# A helical minibinder against the endonuclease VapC

The starting design was a 63-residue minibinder directed at the tRNA(fMet)-specific endonuclease VapC from Betaproteobacteria.

Target sequence: MKVNRVYLDACIVIYYVQQHPRYVDGITRAMLPAKSPKPQLVVSDLTRLECRVFPMRRHDDRLLAEYDAFFTLPAVRHMLMDTAVFDLATRLRAQHNLKTPDALHLAAAIHAGCQEFWTNDDRLAQAAAGHITLVSFDETQ

Starting design: MSDDEDLSPEARRFLAEFEEKLKNGSDDDDAREAFQRRVDGFDKDERRRARKEFIFLYLQYNA

Predicted complex (target, then binder):
């Protein structure tokens, strides 16, 4: 059976850890579906960086610890941002006028062989077309 | 932890039993369905907290 590998944008991790009242239910059902194999969750150091800025700025040590606990879970795989990822990010940024963090996220997801990119942000829609499926968890049905 | 203090004794006991099953390598559709049925009976806030802990436990023991 084919394993579904999914890349998590920082907003998805934030919605889960901080229990966003609107989006968290959809995200948790997708992370652990009742009737299908669970996806392999992929993140990067950029995902981790983006999650930790706000709690660090606010000196919120408890929330920082919650994010650090999430990123050290054995089932949460980290994609290394190596030269190949940066080269692909360069091409994506050149072709689609992406900001550097967006290009790096997308490149990491593609290079990891992810089938899905989980985000509530549509800035990547055009660049992701033909490479990876964007999945959103906004309030639209 | 503060999550344990916020959860009912029933929810804490269920999560502890689930964690023991995970430690023994038991991971199947039956376990996931059982958790969802038990969680559906909680009020909104406790359901959310219990689901968060359930997902965290699952990710801790299943690579």
């Amino acid at each position: 059976m084919k394993v579904n590998r999914v890349y998590l944008d920082a907003c998805i991790v934030i919605y889960y850890v901080q229990q966003h009242p609107r989006y968290v239910d959809g995200i948790t059902r997708a992370m652990l579906p009742a009737k299908s194999p669970k996806p392999q969750l992929v993140v990067s150091d950029l995902t981790r960086l983006e999650c930790r800025v706000f709690p660090m700025r606010r000196h919120d040590d408890r929330l920082l610890a919650e994010y650090d606990a999430f990123f050290t879970l054995p089932a949460v795989r980290h994609m290394l941002m190596d030269t190949a990822v940066f080269d692909l990010a360069t091409r994506l940024r050149a072709q689609h006028n992406l900001k550097t963090p967006d290009a790096l996220h997308l490149a990491a997801a593609i290079h990891a062989g992810c089938q899905e990119f989980w985000t509530n942000d549509d800035r990547l829609a055009q660049a992701a077309a033909g490479h990876i499926t964007l999945v959103s968890f906004d309030e639209t049905q | 932890m503060s999550d344990d203090e916020d959860l009912s004794p029933e929810a804490r006991r269920f999560l502890a039993e689930f964690e023991e099953k995970l430690k023994n390598g038991s991971d199947d559709d039956d376990a996931r369905e059982a958790f969802q049925r038990r969680v559906d009976g909680f009020d909104k806030d406790e359901r959310r907290r219990a689901r968060k802990e359930f997902i965290f436990l699952y990710l801790q023991y299943n690579a």

The binder's third helix lay across the target, with Lys52 against target Tyr16, Val17, Gln19 and Glu66, and Ile55, Phe56 and Leu59 on a largely nonpolar surface. Its second helix met the target loop from Leu32 to Lys35.

All structures and binding outcomes here were computed, and none was measured in an assay. Each round edited the best design so far, called the incumbent.

## The Leu32 loop and the Leu73 edge

In round 1, Arg32Ile appeared plainly beneficial to predicted binding and was carried forward. On helix 2, the arginine had rested on target Leu32 and hydrogen-bonded to the backbone of target Pro33. Isoleucine gave up that bond but packed against both Leu32 and Ala34, suggesting that a compact hydrocarbon suited this nonpolar stretch. Binder Asp29 also gained a salt bridge to target Lys38.

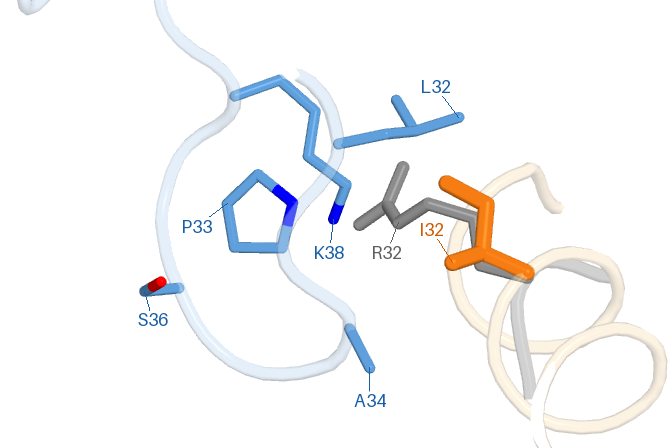
Arg32Ile near target Leu32, Pro33 and Ala34, with the old side chain gray, the new one orange and target residues blue. In every panel, a dashed line is a polar contact in that particular model; the text counts only contacts that most of the models share.

The Gln60Lys variant of round 2, modelled with the target, was seemingly no different as a binder and was not kept. Both side chains leaned on target Leu73 from the end of helix 3, probably through their similar aliphatic stems.

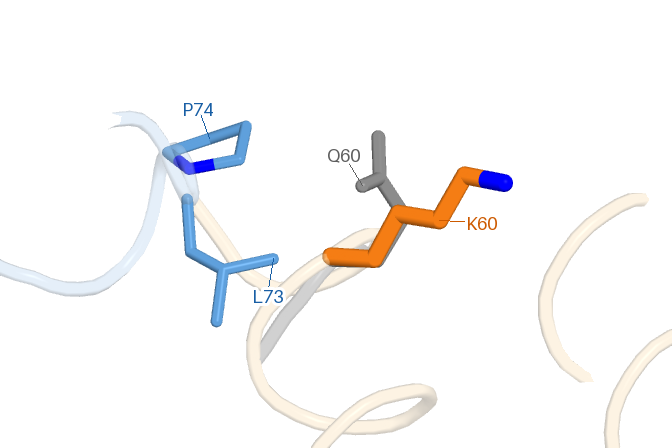
Gln60Lys beside target Leu73 and Pro74.

Round 3's Gln36His/Arg49Lys/Phe54Leu was predicted to associate more readily than the incumbent, and replaced it. Gln36 had only grazed target Leu32, whereas histidine hydrogen-bonded to its backbone. Lys49 bonded through its own backbone to target Gln19, while Leu54 made less contact with target Leu32 than phenylalanine had. The new hydrogen bonds may have helped, but no edit was tested alone.

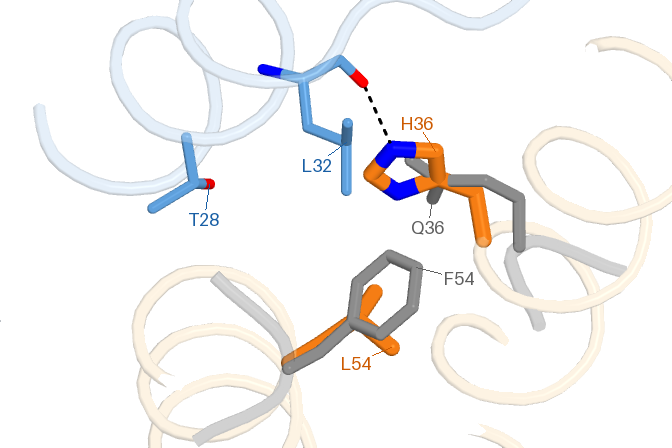
Gln36His and Phe54Leu with target Thr28 and Leu32.

## The surface around Tyr16 and Thr28

In round 4, Phe18Met/Lys52Glu/Phe56Leu performed far worse than the incumbent in the prediction, which could not place it reliably. Phe18, on helix 1, had scarcely reached the target. Lys52 had formed a salt bridge with target Glu66, which a glutamate would be expected to repel, and Phe56 had covered target Ala69 and Leu73. Either of those two edits could have been costly.

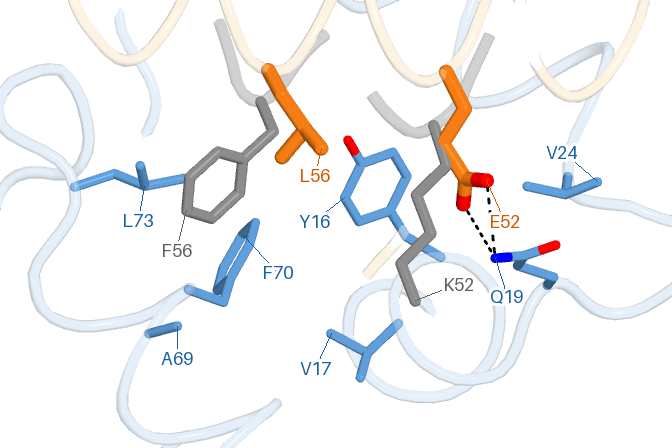
Lys52Glu and Phe56Leu among target Tyr16, Val17, Gln19, Ala69 and Leu73.

With Ile55Glu in round 5, the predicted grip loosened sharply and no dependable pose emerged. The isoleucine had nestled among target Tyr16, Thr28, Met31 and Leu32. Burying a carboxylate there would strip it of water without offering a countercharge, a likely reason for the loss.

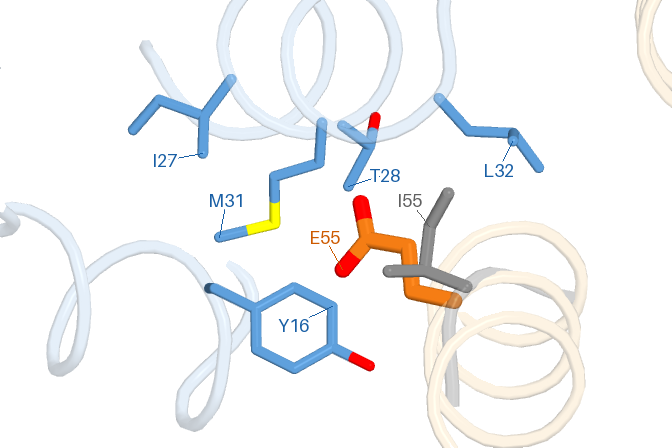
Ile55Glu, laid onto the incumbent's pose, amid target Tyr16, Thr28, Met31 and Leu32.

Round 6's Arg51Leu appeared inconsequential for predicted binding and was set aside. The arginine had packed on target Thr28 but sat near the like charge of target Arg29. Leucine removed that charge and only brushed Thr28, so the two effects may have cancelled.

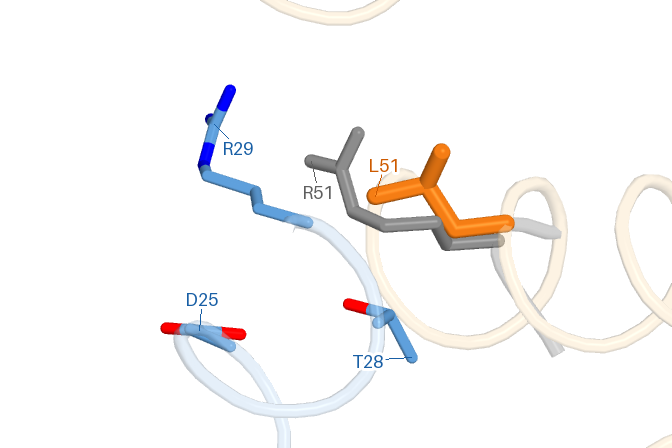
Arg51Leu facing target Asp25, Thr28 and Arg29.

## Along helix 3, from Pro21 to Pro74

Modelled in round 7, Arg48Ile/Phe56Asp/Tyr58Ala was seemingly a far weaker binder. Ile48 kept the arginine's contacts with target Pro21 and Val24 and added Gln19. Asp56 hydrogen-bonded to target Tyr16 but no longer covered Ala69 and Leu73, and Ala58 fell short of target Lys38. Binder Asp29 also lost its salt bridge. New salt bridges to target Asp25 apparently could not make up for these losses and the missing aromatic rings.

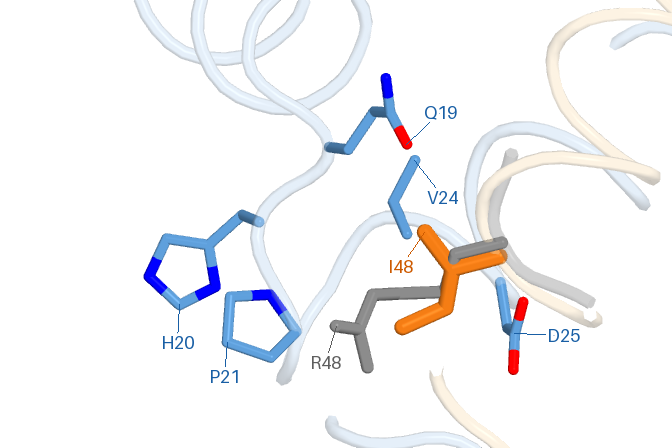
Arg48Ile against target Gln19, Pro21 and Val24.

The Ala63Arg variant of round 8 was predicted to associate about as readily as the incumbent, which stayed. The terminal alanine had touched target Pro74, while arginine found no lasting partner. That contact therefore seemed to contribute little.

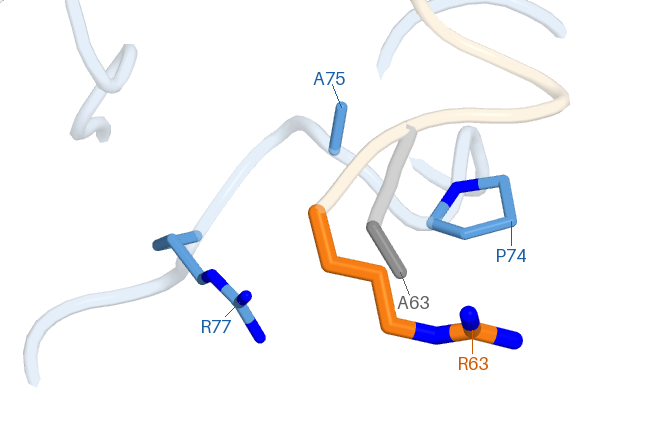
Ala63Arg near target Pro74, Ala75 and Arg77.

In round 9, Lys49Thr/Arg51Ile/Gln60Glu was computed to perform far worse, with its placement left uncertain. The original residues had met target Gln19, Thr28 and Leu73, respectively. Positions 51 and 60 had each tolerated another edit, so the old contacts did not readily explain this. Threonine and isoleucine are β-branched and may have strained helix 3, and Glu60 put a charge beside a nonpolar residue.

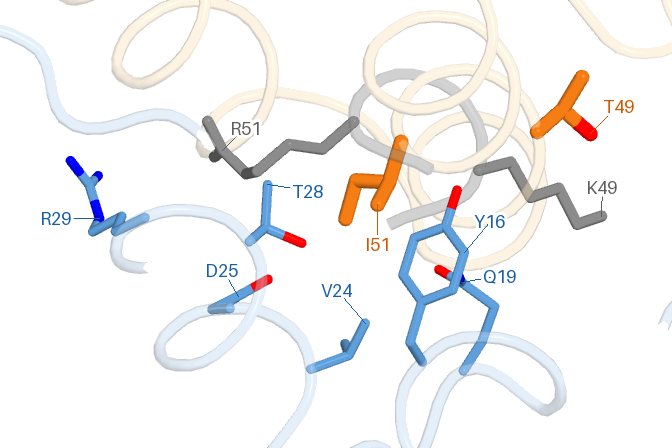
Arg51Ile and Lys49Thr with target Gln19, Asp25, Thr28 and Arg29.

Round 10's Arg48His/Lys52Tyr/Leu59Val greatly loosened the predicted grip and yielded no trustworthy complex. Tyrosine could not reproduce the Lys52 salt bridge. Valine was shorter than the leucine that had reached target Leu41, Leu73 and Ala75, and histidine changed the side chain lying on target Pro21 and Val24. Their separate costs remained unknown.

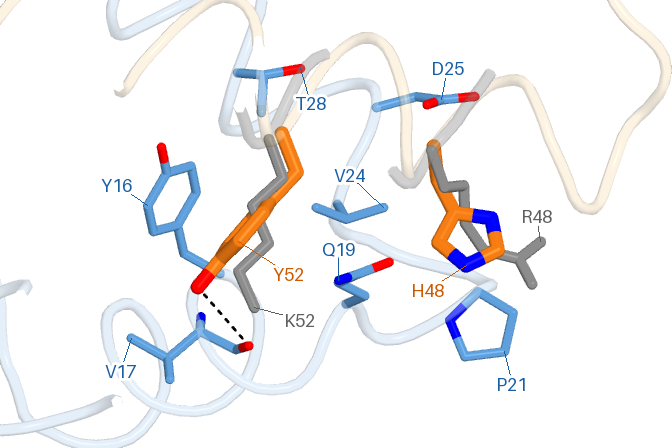
Lys52Tyr and Arg48His near target Tyr16, Val17, Gln19, Pro21 and Val24.

## The rim from Arg29 to Lys38 and the helix 3 face

In round 11, Glu33Ala/His36Met/Arg51Leu appeared to leave predicted binding about the same and was not adopted. Ala33 retained little of the glutamate's contact with target Ala34. Met36 exchanged the hydrogen bond to target Leu32 for packing on target Arg29, and Leu51 again made only glancing contact. These rim positions seemed able to trade one modest interaction for another.

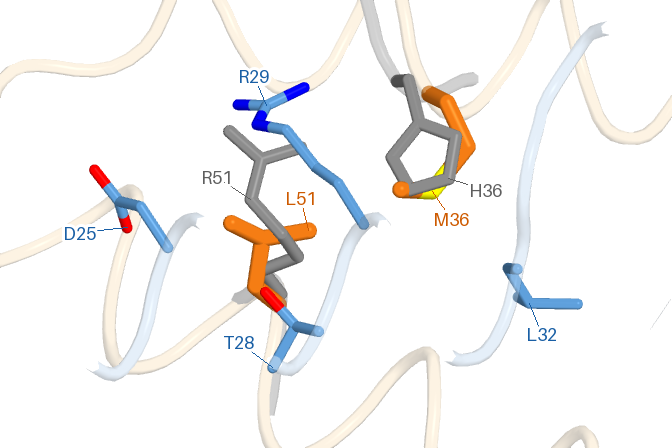
His36Met and Arg51Leu around target Asp25, Thr28, Arg29 and Leu32.

Round 12's Leu54Val/Tyr58Phe/Gln60His was seemingly a weaker binder when modelled, though the drop was less severe than the earlier ones. Val54 skimmed target Leu32 as leucine had, and Phe58 kept the tyrosine's packing on target Leu32 and Lys38. His60 made only light contact with target Leu73 and Pro74. Such small shifts did not clearly account for the decline.

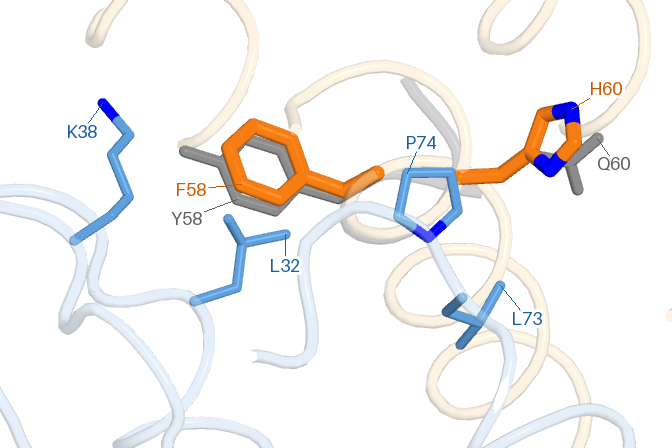
Tyr58Phe and Gln60His with target Leu32, Lys38, Leu73 and Pro74.

In round 13, Asp29Tyr/Arg48Asn/Phe56Ala was predicted to associate far less readily than the incumbent. Tyr29 lay along target Ala34, Ser36 and Lys38 but forfeited the aspartate's salt bridge. Asn48 kept target Val24 and lost Pro21, while Ala56 hardly reached target Tyr16 or Leu73. As in round 7, uncovering the patch beneath Phe56 was a plausible contributor.

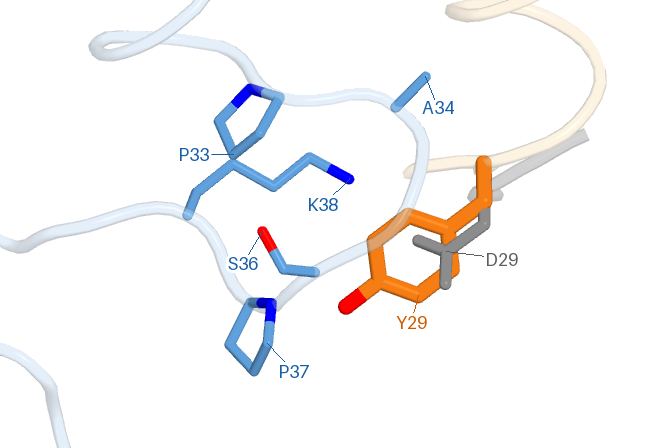
Asp29Tyr alongside target Ala34, Ser36 and Lys38.

Round 14's Asp29Lys/Arg48Phe/Lys52Met performed far worse in the prediction and had no convincing pose. Lys29 put a positive charge where aspartate had paired with target Lys38. Methionine resembled the stem of Lys52 but lacked the amine to pair with target Glu66, and Phe48 brought a rigid ring to the site by target Pro21. Losing both salt bridges may have been decisive.

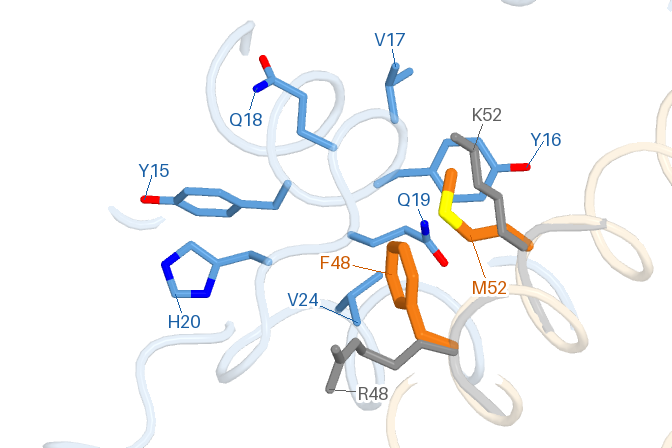
Lys52Met and Arg48Phe, laid onto the incumbent's pose, near target Tyr16, Val17, Gln19 and Val24.

With Glu33Ser/Ile55Val/Gln60Lys in round 15, the predicted grip plainly tightened, and the variant became the incumbent. Val55 stayed on target Tyr16, Thr28 and Met31 but released Leu32. Ser33 only brushed target Ala34, as Lys60 did target Leu73 and Pro74. The new bonds arose at binder Asp29, which now hydrogen-bonded to the backbone and side chain of target Ser36. Smaller side chains may have let the loop settle closer, although no single edit could be credited.

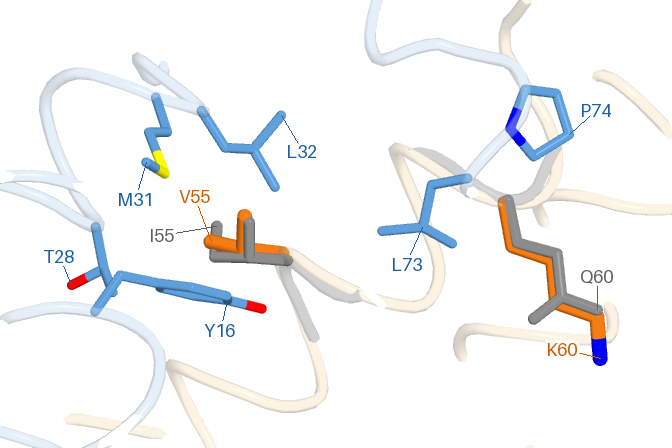
Ile55Val and Gln60Lys with target Tyr16, Thr28, Met31, Leu32 and Leu73.

Round 16's Asp29Tyr/Lys52Glu/Leu59Asn appeared severely detrimental to predicted binding and left the pose unresolved. It removed the carboxylate holding target Ser36 and Lys38, reversed the charge facing target Glu66, and put a polar amide where leucine had packed on target Leu41, Leu73 and Ala75. Any of these could have contributed.

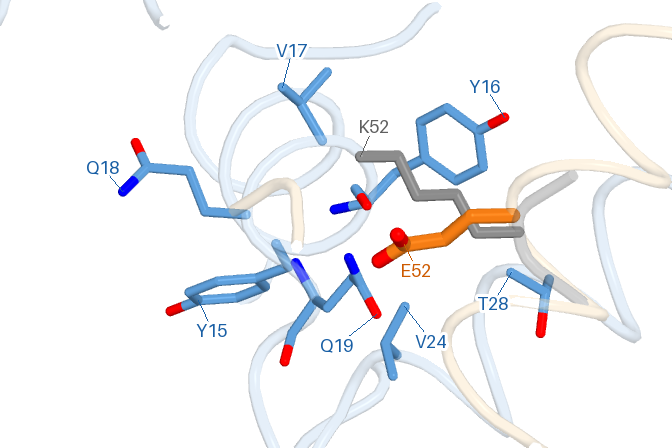
Lys52Glu, laid onto the incumbent's pose, near target Tyr16, Val17 and Gln19.

## The assembled interface

The best design came from round 15 and carried Arg32Ile/Glu33Ser/Gln36His/Arg49Lys/Phe54Leu/Ile55Val/Gln60Lys. It was predicted to bind far better than the starting design, with a confidently modelled interface.

Final design: MSDDEDLSPEARRFLAEFEEKLKNGSDDDDAISAFHRRVDGFDKDERRKARKELVFLYLKYNA

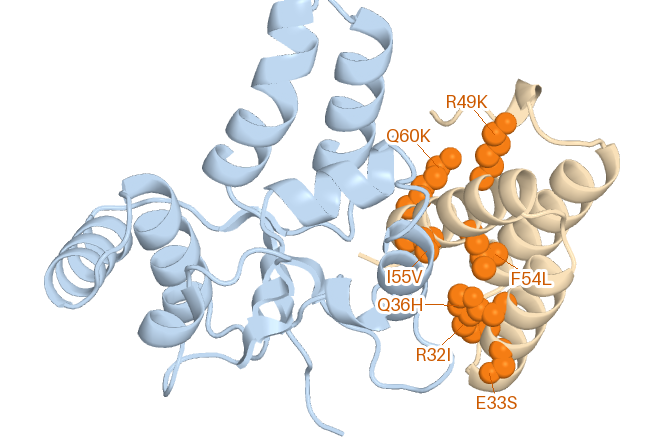
The final complex, with the target pale blue, the binder pale orange and side chains that differ from the start as orange spheres.

## What this target wants from a binder

The predictions favored a nonpolar face on binder helix 3. Position 55 suited valine or isoleucine against target Tyr16, Thr28 and Met31, and glutamate there was sufficient to spoil predicted binding. Phe56 and Leu59 covered the patch around target Leu73, while Tyr58 lay on target Leu32 and Lys38. On helix 2, isoleucine was preferred to arginine at position 32.

Around this face, the favored designs kept complementary charges: binder Lys52 for target Glu66, and binder Asp29 for target Lys38. They also kept Arg48 along target Pro21 and Val24. Every variant that changed position 29, 48, 52, 56, 58 or 59 fared worse, but always with other edits present, so individual importance remained an inference.

Binder positions 33, 36, 51, 60 and 63 offered more freedom. Overall, the predictions argued against burying an acid in the nonpolar face, shrinking Phe56 or Leu59, and neutralizing or reversing the paired charges.